Target, a bacterial SnoaL-like domain-containing protein: MSSEQFAYKPGTEAFFNIVMEGLKGEVDTDNYWEAVDENAVFEFMYNIPGFANKIEGRQAYMDWFAGYSAVLDSADGLRVYKDADKHAVILEYAVHGVVPSTGKKYDNNFCSIAILKNRKIVHWYDYMDTMAVMLSNTPEDKK

Starting binder, a nanobody of 113 residues: DVQLVESGGGLVQPGGSLRLSCAASESSDSDFRSAWYRQGPGEQRELVAVIWLFGNIKYADSVKGRFTISRDNAKNMVYLLMSNLRPEDTAVYYCNRNRKPPWGQGTQVTVSS

Predicted starting complex, target first:
Amino acid sequence: MSSEQFAYKPGTEAFFNIVMEGLKGEVDTDNYWEAVDENAVFEFMYNIPGFANKIEGRQAYMDWFAGYSAVLDSADGLRVYKDADKHAVILEYAVHGVVPSTGKKYDNNFCSIAILKNRKIVHWYDYMDTMAVMLSNTPEDKK
Amino acid sequence: DVQLVESGGGLVQPGGSLRLSCAASESSDSDFRSAWYRQGPGEQRELVAVIWLFGNIKYADSVKGRFTISRDNAKNMVYLLMSNLRPEDTAVYYCNRNRKPPWGQGTQVTVSS
């Protein structure tokens, strides 16, 4: 096995299951990465210094996600809204976990917009509580 | 735009230690995945260590327990602390960010008595 392959934390499958449940009927697969177009663009709708706010391409997002998956313990609270005219699925859900670098608990509520073309995700927009991201990734003050 | 500059290599005896540094030259860059690679003479470049934005780390089996990758976000620096060095660690070491170019010129590590 290549040392560049990542292993998902056991709780990460809950996130995949939530997304794939939300996309039921809109994609032709049960596998999250198979539902993502090779050239898909992922945008995080925040402006946090040092954090990427746009990732272009499925492979680049998989590389980014290898880090994020280590945070995730669970996901829940799925609500789904669909816009047939724009081929969009809007997913509301919560995620829960712990940031490895700080040891801090991470809880966040997301509104994610998946734009579909040819029954694959071609664009993904994440709206979330930016303060939750900042606080969980800020180390404790040193004394 | 962004240049990566590796430093800290040198000649060291077996069992010795070195600390490699990787600096970005010009701009704050979103660094969600930082990695060290190495390439020995006539060999393909191989992954040595990875650190992701959120702090998870992975090492090649050949260096586990001997090498430590770390990151200083305030200084935009990535480090590789190499301990208990062996002749087979002899290589040019490269850092990389987000699996994308550019690659730096690397820093030579030579382990011999």
């Amino acid at each position: 096995m290549s040392s560049e392959q990542f292993a998902y934390k056991p709780g990460t499958e809950a996130f995949f299951n939530i997304v794939m449940e939300g996309l039921k009927g809109e994609v032709d697969t049960d596998n999250y990465w198979e539902a993502v177009d090779e050239n898909a663009v992922f945008e995080f709708m925040y402006n946090i210094p040092g954090f990427a706010n746009k990732i272009e391409g499925r492979q680049a997002y998989m590389d980014w996600f290898a880090g994020y998956s280590a945070v995730l313990d669970s996901a829940d609270g799925l609500r789904v809204y669909k816009d047939a005219d724009k081929h969009a699925v809007i997913l509301e859900y919560a995620v829960h976990g712990v940031v490895p670098s700080t040891g801090k608990k991470y809880d966040n509520n997301f509104c994610s917009i998946a734009i579909l073309k040819n029954r694959k995700i071609v664009h993904w927009y994440d709206y979330m509580d930016t303060m939750a991201v900042m606080l969980s990734n800020t180390p404790e003050d040193k004394k | 735009d962004v240049q990566l500059v590796e430093s800290g290599g040198g000649l060291v005896q077996p069992g010795g230690s070195l600390r490699l540094s990787c600096a970005a030259s010009e701009s704050s860059d979103s660094d969600f995945r930082s990695a060290w690679y190495r390439q020995g003479p006539g060999e393909q470049r191989e992954l040595v260590a990875v650190i992701w934005l959120f702090g998870n780390i992975k090492y090649a089996d050949s260096v586990k327990g001997r090498f430590t990758i770390s990151r200083d976000n305030a200084k935009n620096m990535v480090y590789l602390l190499m301990s208990n060095l062996r002749p087979e660690d002899t290589a040019v070491y490269y850092c990389n960010r987000n699996r994308k170019p550019p690659w730096g010129q690397g820093t030579q590590v030579t382990v011999s008595s």

The site took in a helical stretch of the target from Ala60 to Val71, the loop and strand from Pro49 to Ile55, and the nearby Pro100, Ser101 and Asn137. Residues are numbered sequentially along each chain, not by an antibody scheme. All structures and outcomes here were computed, and none was confirmed by experiment. Each step made substitutions in the reference, the best binder up to that point, and was compared with it.

Step 1 made Phe32Tyr in CDR1 and Asn56Val in CDR2. Phe32 had rested on target Asp63 and Trp64, while Asn56 had hydrogen-bonded to the backbone of target Ala66 and lain against Gly67 and Ala70. The variant was expected to be a weaker binder and was set aside. Tyr32 added target Ile55 to its contacts, and Val56 touched target Gly67 and Pro100. The lost hydrogen bond and Ala70 contact may have outweighed those gains in this setting.

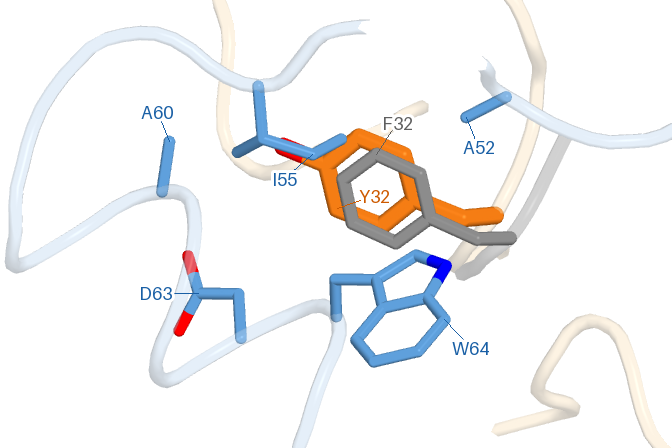
Phe32Tyr near target Ile55, Asp63 and Trp64, with the old side chain gray, the new one orange and target residues blue. The close-ups each come from a single predicted structure, whose polar contacts are dashed; the discussion ignores those that don't recur across predictions.

Step 2 paired Trp52Leu in CDR2 with Arg99Gly in CDR3. Trp52 had covered target Ala66 and Gly67 and hydrogen-bonded to the Asp63 backbone; Arg99 had formed salt bridges with target Glu4 and Asp63. A much weaker binder was predicted, with no reliable placement on the target. Removing both polar links to Asp63 at once may have been the cause.

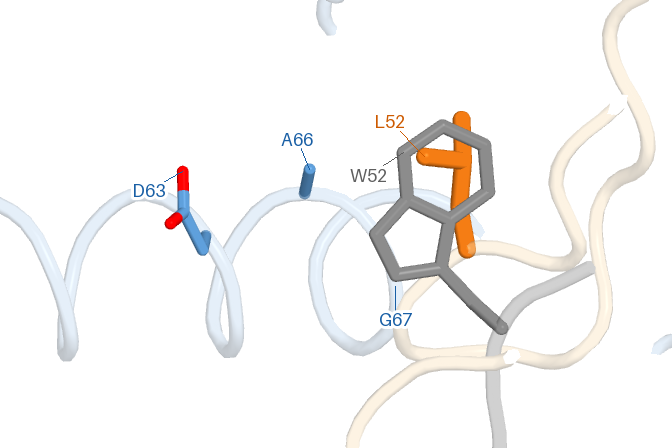
Trp52Leu overlaid on the reference pose, by target Asp63, Ala66 and Gly67.

Step 3 combined Arg33Ile, Trp52Arg, Leu53Ile and Arg99Gly. Besides the contacts of Trp52 and Arg99, this involved the salt bridge from CDR1's Arg33 to target Glu4 and the packing of CDR2's Leu53 on target Phe51. Expected binding was far weaker, and the complex was uncertain. Both arginines facing acidic residues were gone, and a charge now stood where tryptophan had covered a nonpolar patch; either could have mattered.

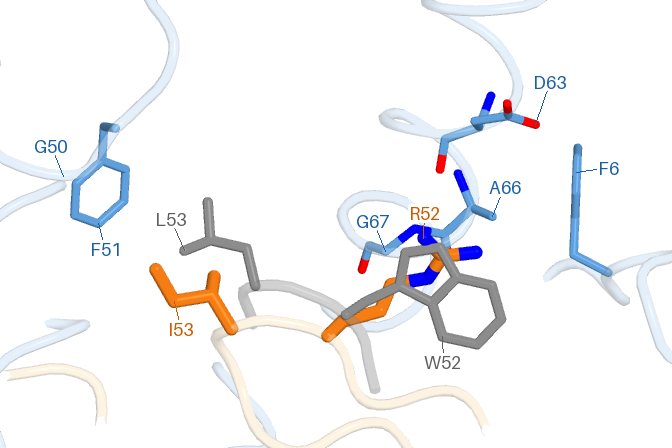
Leu53Ile and Trp52Arg overlaid on the reference pose, near target Phe51, Asp63, Ala66 and Gly67.

In step 4, Phe32Asp and Asn56Tyr replaced the ring on target Asp63 and Trp64 and the amide beside target Ala66. This design was expected to be a far weaker binder, and its position could not be established. Asp32 would plausibly be repelled by target Asp63, and a tyrosine might crowd the helix.

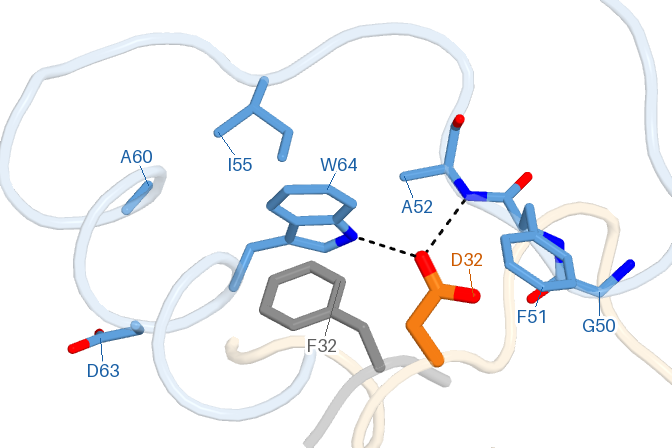
Phe32Asp with target Ile55, Asp63 and Trp64.

Step 5 made Phe54Val and Lys58Val, both in CDR2. Phe54 had nestled among target Phe51, Trp64, Gly67, Tyr68, Val71 and Asn137, with its backbone hydrogen-bonded to Ser101. Lys58 had only grazed target Gln5 and Phe6. Predicted binding fell sharply, and no dependable pose emerged. Valine was probably too short to fill the largely hydrophobic pocket the ring had occupied.

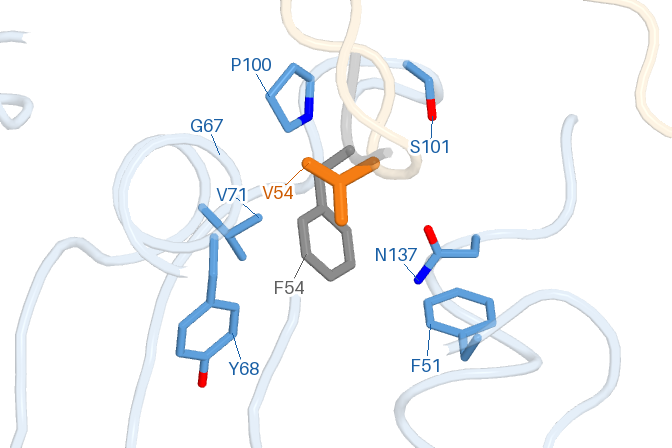
Phe54Val with target Phe51, Tyr68, Val71 and Asn137.

Step 6 introduced Leu53Met and Gly55Leu in CDR2, where Leu53 had leaned on target Phe51 and Gly55 had brushed target Pro100 and Ser101. The result was expected to be a much weaker binder, without a settled orientation. Glycine permits tight turns and close approach, so a leucine there may have distorted the loop or collided with the target.

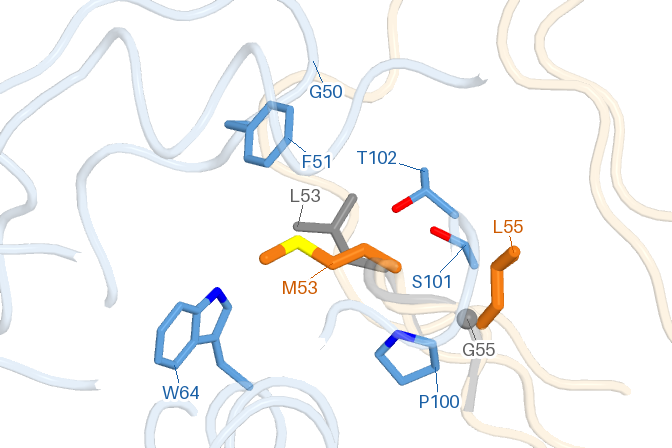
Leu53Met and Gly55Leu overlaid on the reference pose, near target Phe51, Pro100 and Ser101.

Step 7 brought together Asp31Leu, Phe54Asn, Lys58Tyr and Arg99Lys. Asp31 in CDR1 had made no lasting contact and Lys58 very little, whereas Phe54 had filled the pocket and Arg99 had paired with target Glu4 and Asp63. Far weaker binding was expected, and the nanobody could not be placed with confidence. Lysine kept the charge at 99, making the small, polar asparagine in the pocket the likelier cause.

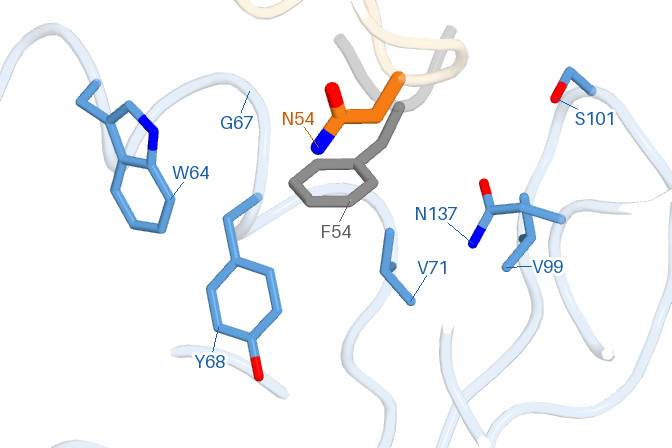
Phe54Asn with target Trp64, Tyr68, Val71 and Asn137.

Step 8 made Leu53Ile, Phe54Thr, Gly55Ser and Arg99Gly, altering the CDR2 tip that met target Phe51, the pocket and Ser101, along with the CDR3 salt bridges. The prediction was a much weaker binder with no trustworthy pose. Threonine would leave much of the pocket empty, though any of the substitutions could have contributed.

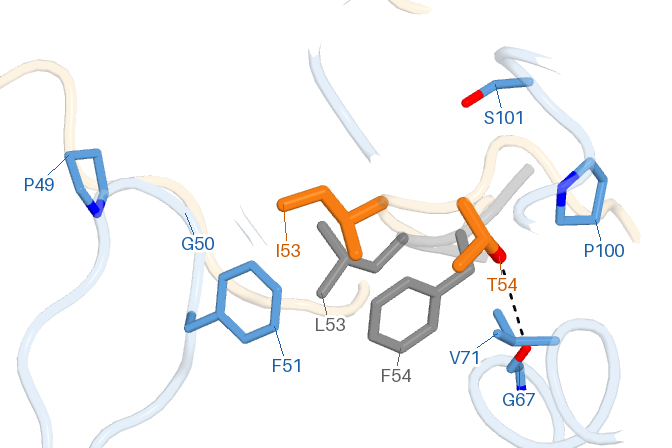
Phe54Thr and Leu53Ile near target Phe51, Gly67, Val71 and Ser101.

Step 9 applied Trp52Phe and Phe54Leu to the rings lying on target Ala66 and Gly67 and in the pocket. This variant was expected to bind far more weakly, and its arrangement on the target was unresolved. Both replacements were hydrophobic, which suggested that size and shape mattered as well.

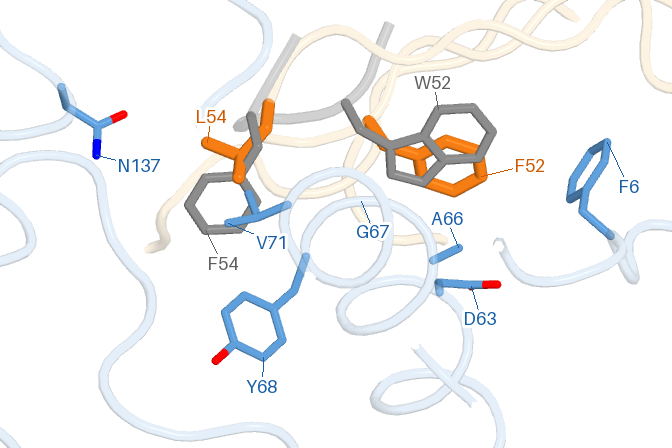
Phe54Leu and Trp52Phe near target Ala66, Gly67, Tyr68 and Val71.

In step 10, Arg33Tyr and Phe54Ser replaced a partner of target Glu4 and the pocket's occupant. A far weaker binder was expected, and no convincing complex formed. Serine offered almost no surface to target Tyr68 and Val71, and the loss of the salt bridge may have added to that.

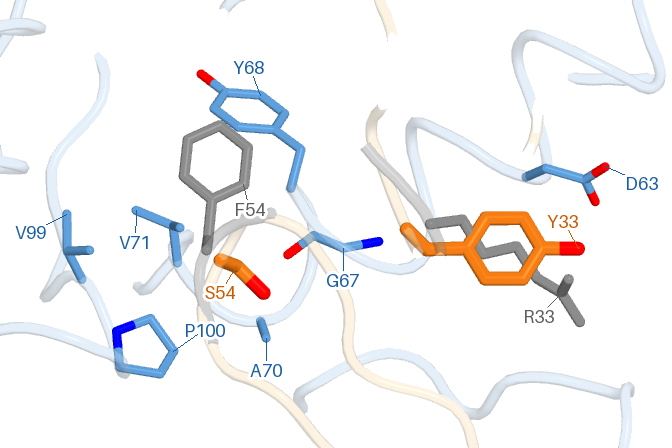
Phe54Ser and Arg33Tyr overlaid on the reference pose, near target Asp63, Tyr68 and Val71.

Step 11 combined Phe32Ala, Arg33Tyr, Phe54Trp and Lys58Asn. The old residues had met, in turn, target Asp63 and Trp64, Glu4, the pocket, and the edge of Gln5 and Phe6. Predicted binding was much weaker, with the pose left in doubt. Tryptophan may have been too large, but alanine also removed the ring at 32, so the pocket's size limit remained unknown.

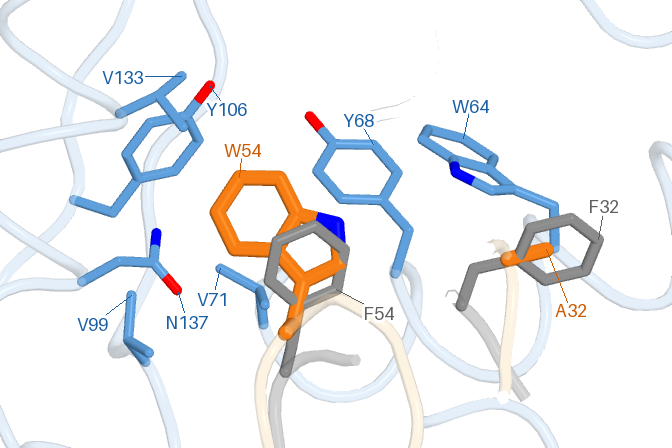
Phe54Trp and Phe32Ala near target Trp64, Tyr68, Val71 and Asn137.

Step 12 made Ser30Gln, Phe32Tyr, Leu53Ala and Phe54Tyr. Ser30 in CDR1 had touched target Ala52 and hydrogen-bonded to its backbone; the others had packed on target Asp63 and Trp64, on Phe51, and in the pocket. The design was expected to be a stronger binder and became the reference.

Gln30 still touched target Ala52 and now hydrogen-bonded to Asn53 and to the backbone of Asn53 and Lys54. The binder's unchanged Asp29 settled on target Pro49 and bonded to the backbone of Gly50 and Ala52. Tyr32 spanned target Ala52, Ile55, Asp63 and Trp64, while Ala53 barely reached Gly50 and Phe51. Tyr54 kept target Phe51, Tyr68, Val71, Asn137 and the bonds to Ser101. The new CDR1 hydrogen bonds were a plausible source of the gain, although no substitution was tested alone.

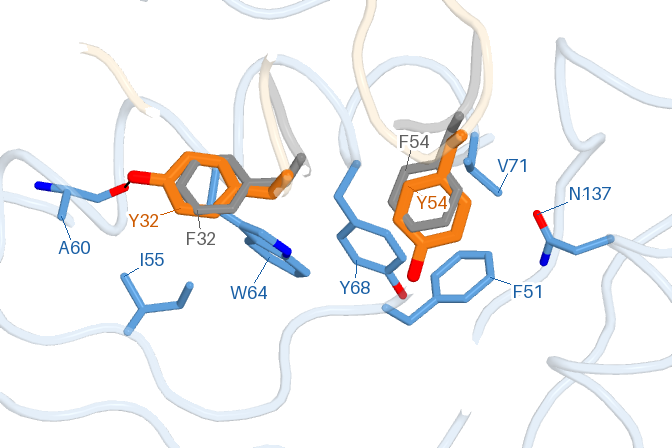
Phe54Tyr and Phe32Tyr near target Phe51, Ile55, Trp64, Tyr68 and Val71.

Step 13 made Asp29Leu and Tyr54Lys, changing the residue bonded to target Gly50 and Ala52 and the ring in the pocket. Much weaker binding was expected, and the nanobody found no reliable position. Burying lysine's charge among hydrophobic residues would be costly, and leucine lacked aspartate's hydrogen-bonding side chain.

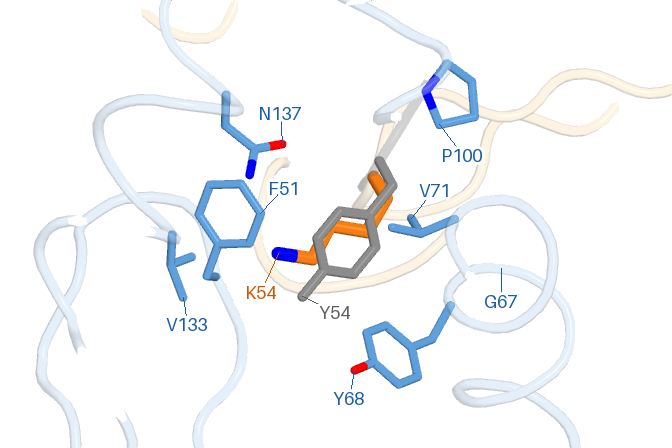
Tyr54Lys overlaid on the reference pose, with target Phe51, Tyr68, Val71 and Asn137.

Step 14 paired Tyr32Val with Tyr54Phe, replacing the rings on target Ile55 and Trp64 and on target Tyr68 and Val71. The variant was expected to be a far weaker binder, with an uncertain pose. Phe54 had fitted the pocket in the starting design, which pointed to the lost ring at 32 as the more probable cause.

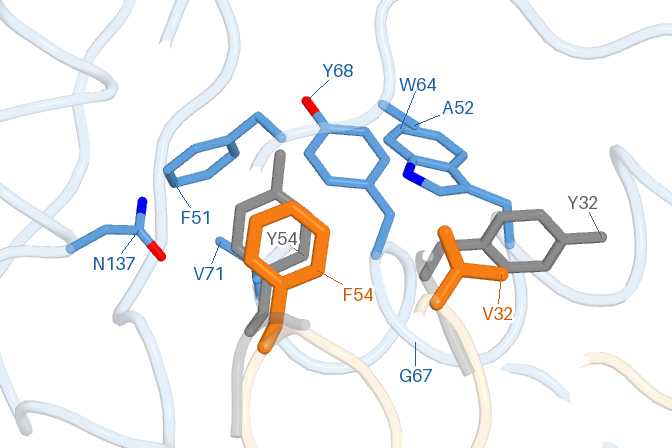
Tyr54Phe and Tyr32Val near target Ala52, Trp64, Tyr68 and Val71.

Step 15 introduced Asp29Leu and Gln30Asp at the CDR1 residues that had hydrogen-bonded along the target from Gly50 to Lys54. A weaker binder was predicted. Leu29 only packed on target Gly50, and Asp30 scarcely reached target Ala52. Tyr54 gained target Gly67 but lost Phe51, while Tyr32 lost target Ala52 and Asn56 lost target Pro100. The missing hydrogen bonds probably loosened this edge of the interface.

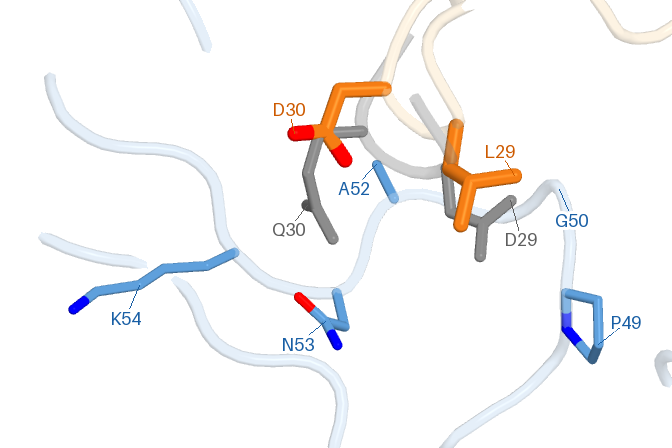
Asp29Leu and Gln30Asp beside target Pro49, Gly50, Ala52, Asn53 and Lys54.

Step 16 made Ser34Gln in CDR1 and Trp52Leu. Ser34 had had no consistent target contact; Trp52 had covered target Ala66 and Gly67 and bonded to the Asp63 backbone. This variant was expected to be a stronger binder and took over as the reference. Gln34 made no steady contact either, and Leu52 kept the packing without the bond. Ala53 now met target Trp64 and Lys58 met target Phe6, while Tyr32 left target Ala52, Asn56 left target Pro100, and Tyr54 lost one of its backbone bonds to target Ser101. The smaller leucine may have let CDR2 reseat, but the contacts did not clearly explain the gain.

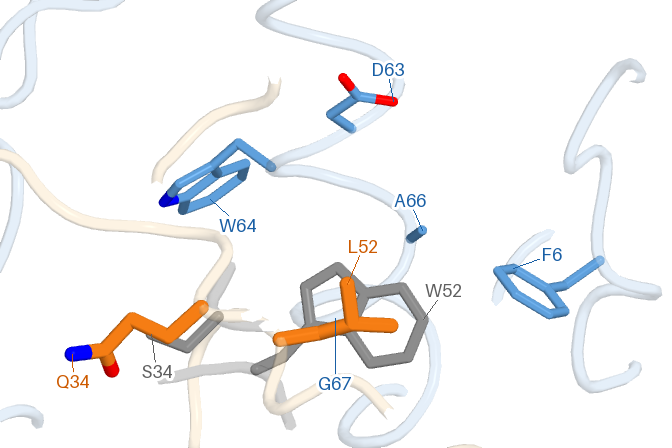
Trp52Leu and Ser34Gln near target Trp64, Ala66 and Gly67.

Step 17 combined Asn56Val and Arg99Asn. By then Asn56 only packed on target Gly67 and Ala70, and Arg99 packed and formed a salt bridge with target Asp63 alone. Stronger binding was expected, and both substitutions entered the reference. Val56 added target Pro100, Asn99 hydrogen-bonded to target Asp63, and Tyr32 regained target Ala52. Unlike in step 1, there was no hydrogen bond to lose at 56, so valine may simply have suited the nonpolar surface. A positive charge at 99 appeared dispensable here.

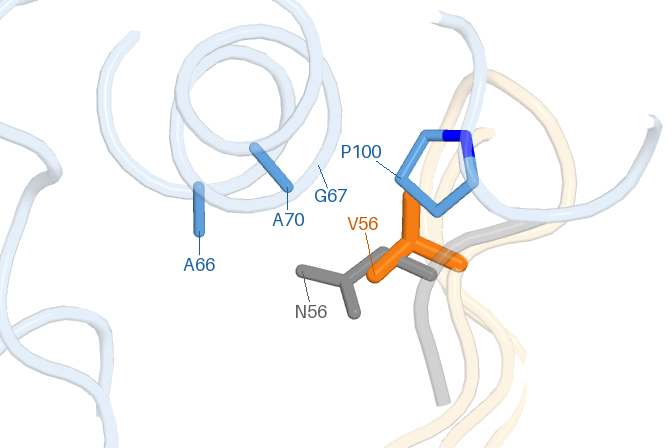
Asn56Val with target Ala66, Gly67, Ala70 and Pro100.

Step 18 made Leu52Phe, Ala53Leu, Tyr54Ser and Asn99Glu. The old residues had engaged, respectively, target Ala66 and Gly67, Trp64, the pocket, and Asp63. The design was expected to be a far weaker binder. It moved to a different pose, with Phe52 on target Asp28, Thr29 and Asp30, Leu53 on target Arg119, and both Leu53 and Ser54 hydrogen-bonded to target Asp28. Glu99 paired with target Lys24 but lay near the like charge of target Asp30. An emptied pocket and an acid facing target Asp63 probably disfavored the original site.

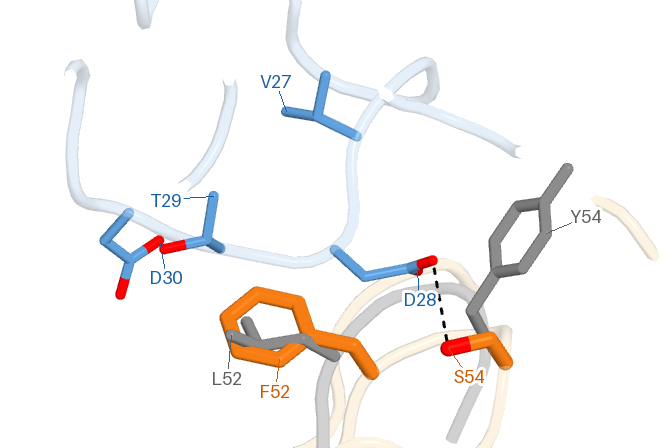
Tyr54Ser and Leu52Phe by target Val27, Asp28, Thr29 and Asp30, with the reference overlaid on the variant's pose.

The best design overall came from step 17 and carried Ser30Gln, Phe32Tyr, Ser34Gln, Trp52Leu, Leu53Ala, Phe54Tyr, Asn56Val and Arg99Asn. Its interface was modelled with confidence, and it was expected to be a far stronger binder than the start.

Final sequence: DVQLVESGGGLVQPGGSLRLSCAASESSDQDYRQAWYRQGPGEQRELVAVILAYGVIKYADSVKGRFTISRDNAKNMVYLLMSNLRPEDTAVYYCNRNNKPPWGQGTQVTVSS

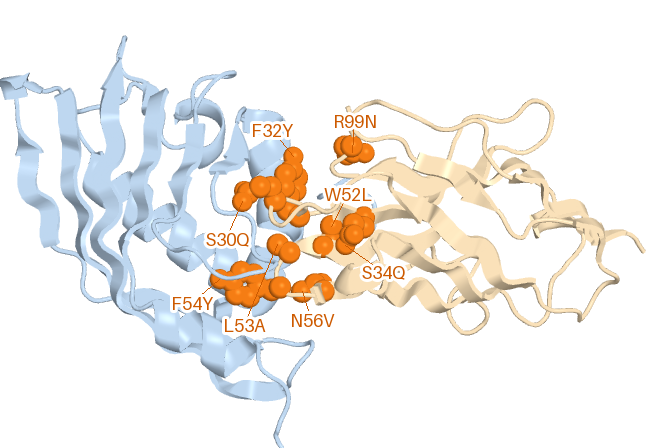
The final complex, with the target pale blue, the binder pale orange and side chains that differ from the start as orange spheres.

Since substitutions were always made in groups, the preferences at single positions remained inferences. The predictions favored two aromatic anchors on the binder: tyrosine or phenylalanine at 54, against target Tyr68, Val71 and Asn137, and the same kind of ring at 32, over target Asp63 and Trp64. They also favored Asp29 and Gln30 hydrogen-bonding along target Gly50 to Lys54, modest nonpolar side chains at 52, 53 and 56 against the helix, and a hydrogen-bond donor at 99 for target Asp63. They disfavored designs that put small, aliphatic or charged residues at either anchor, replaced Gly55, or set glycine at 99 or an acid opposite target Asp63.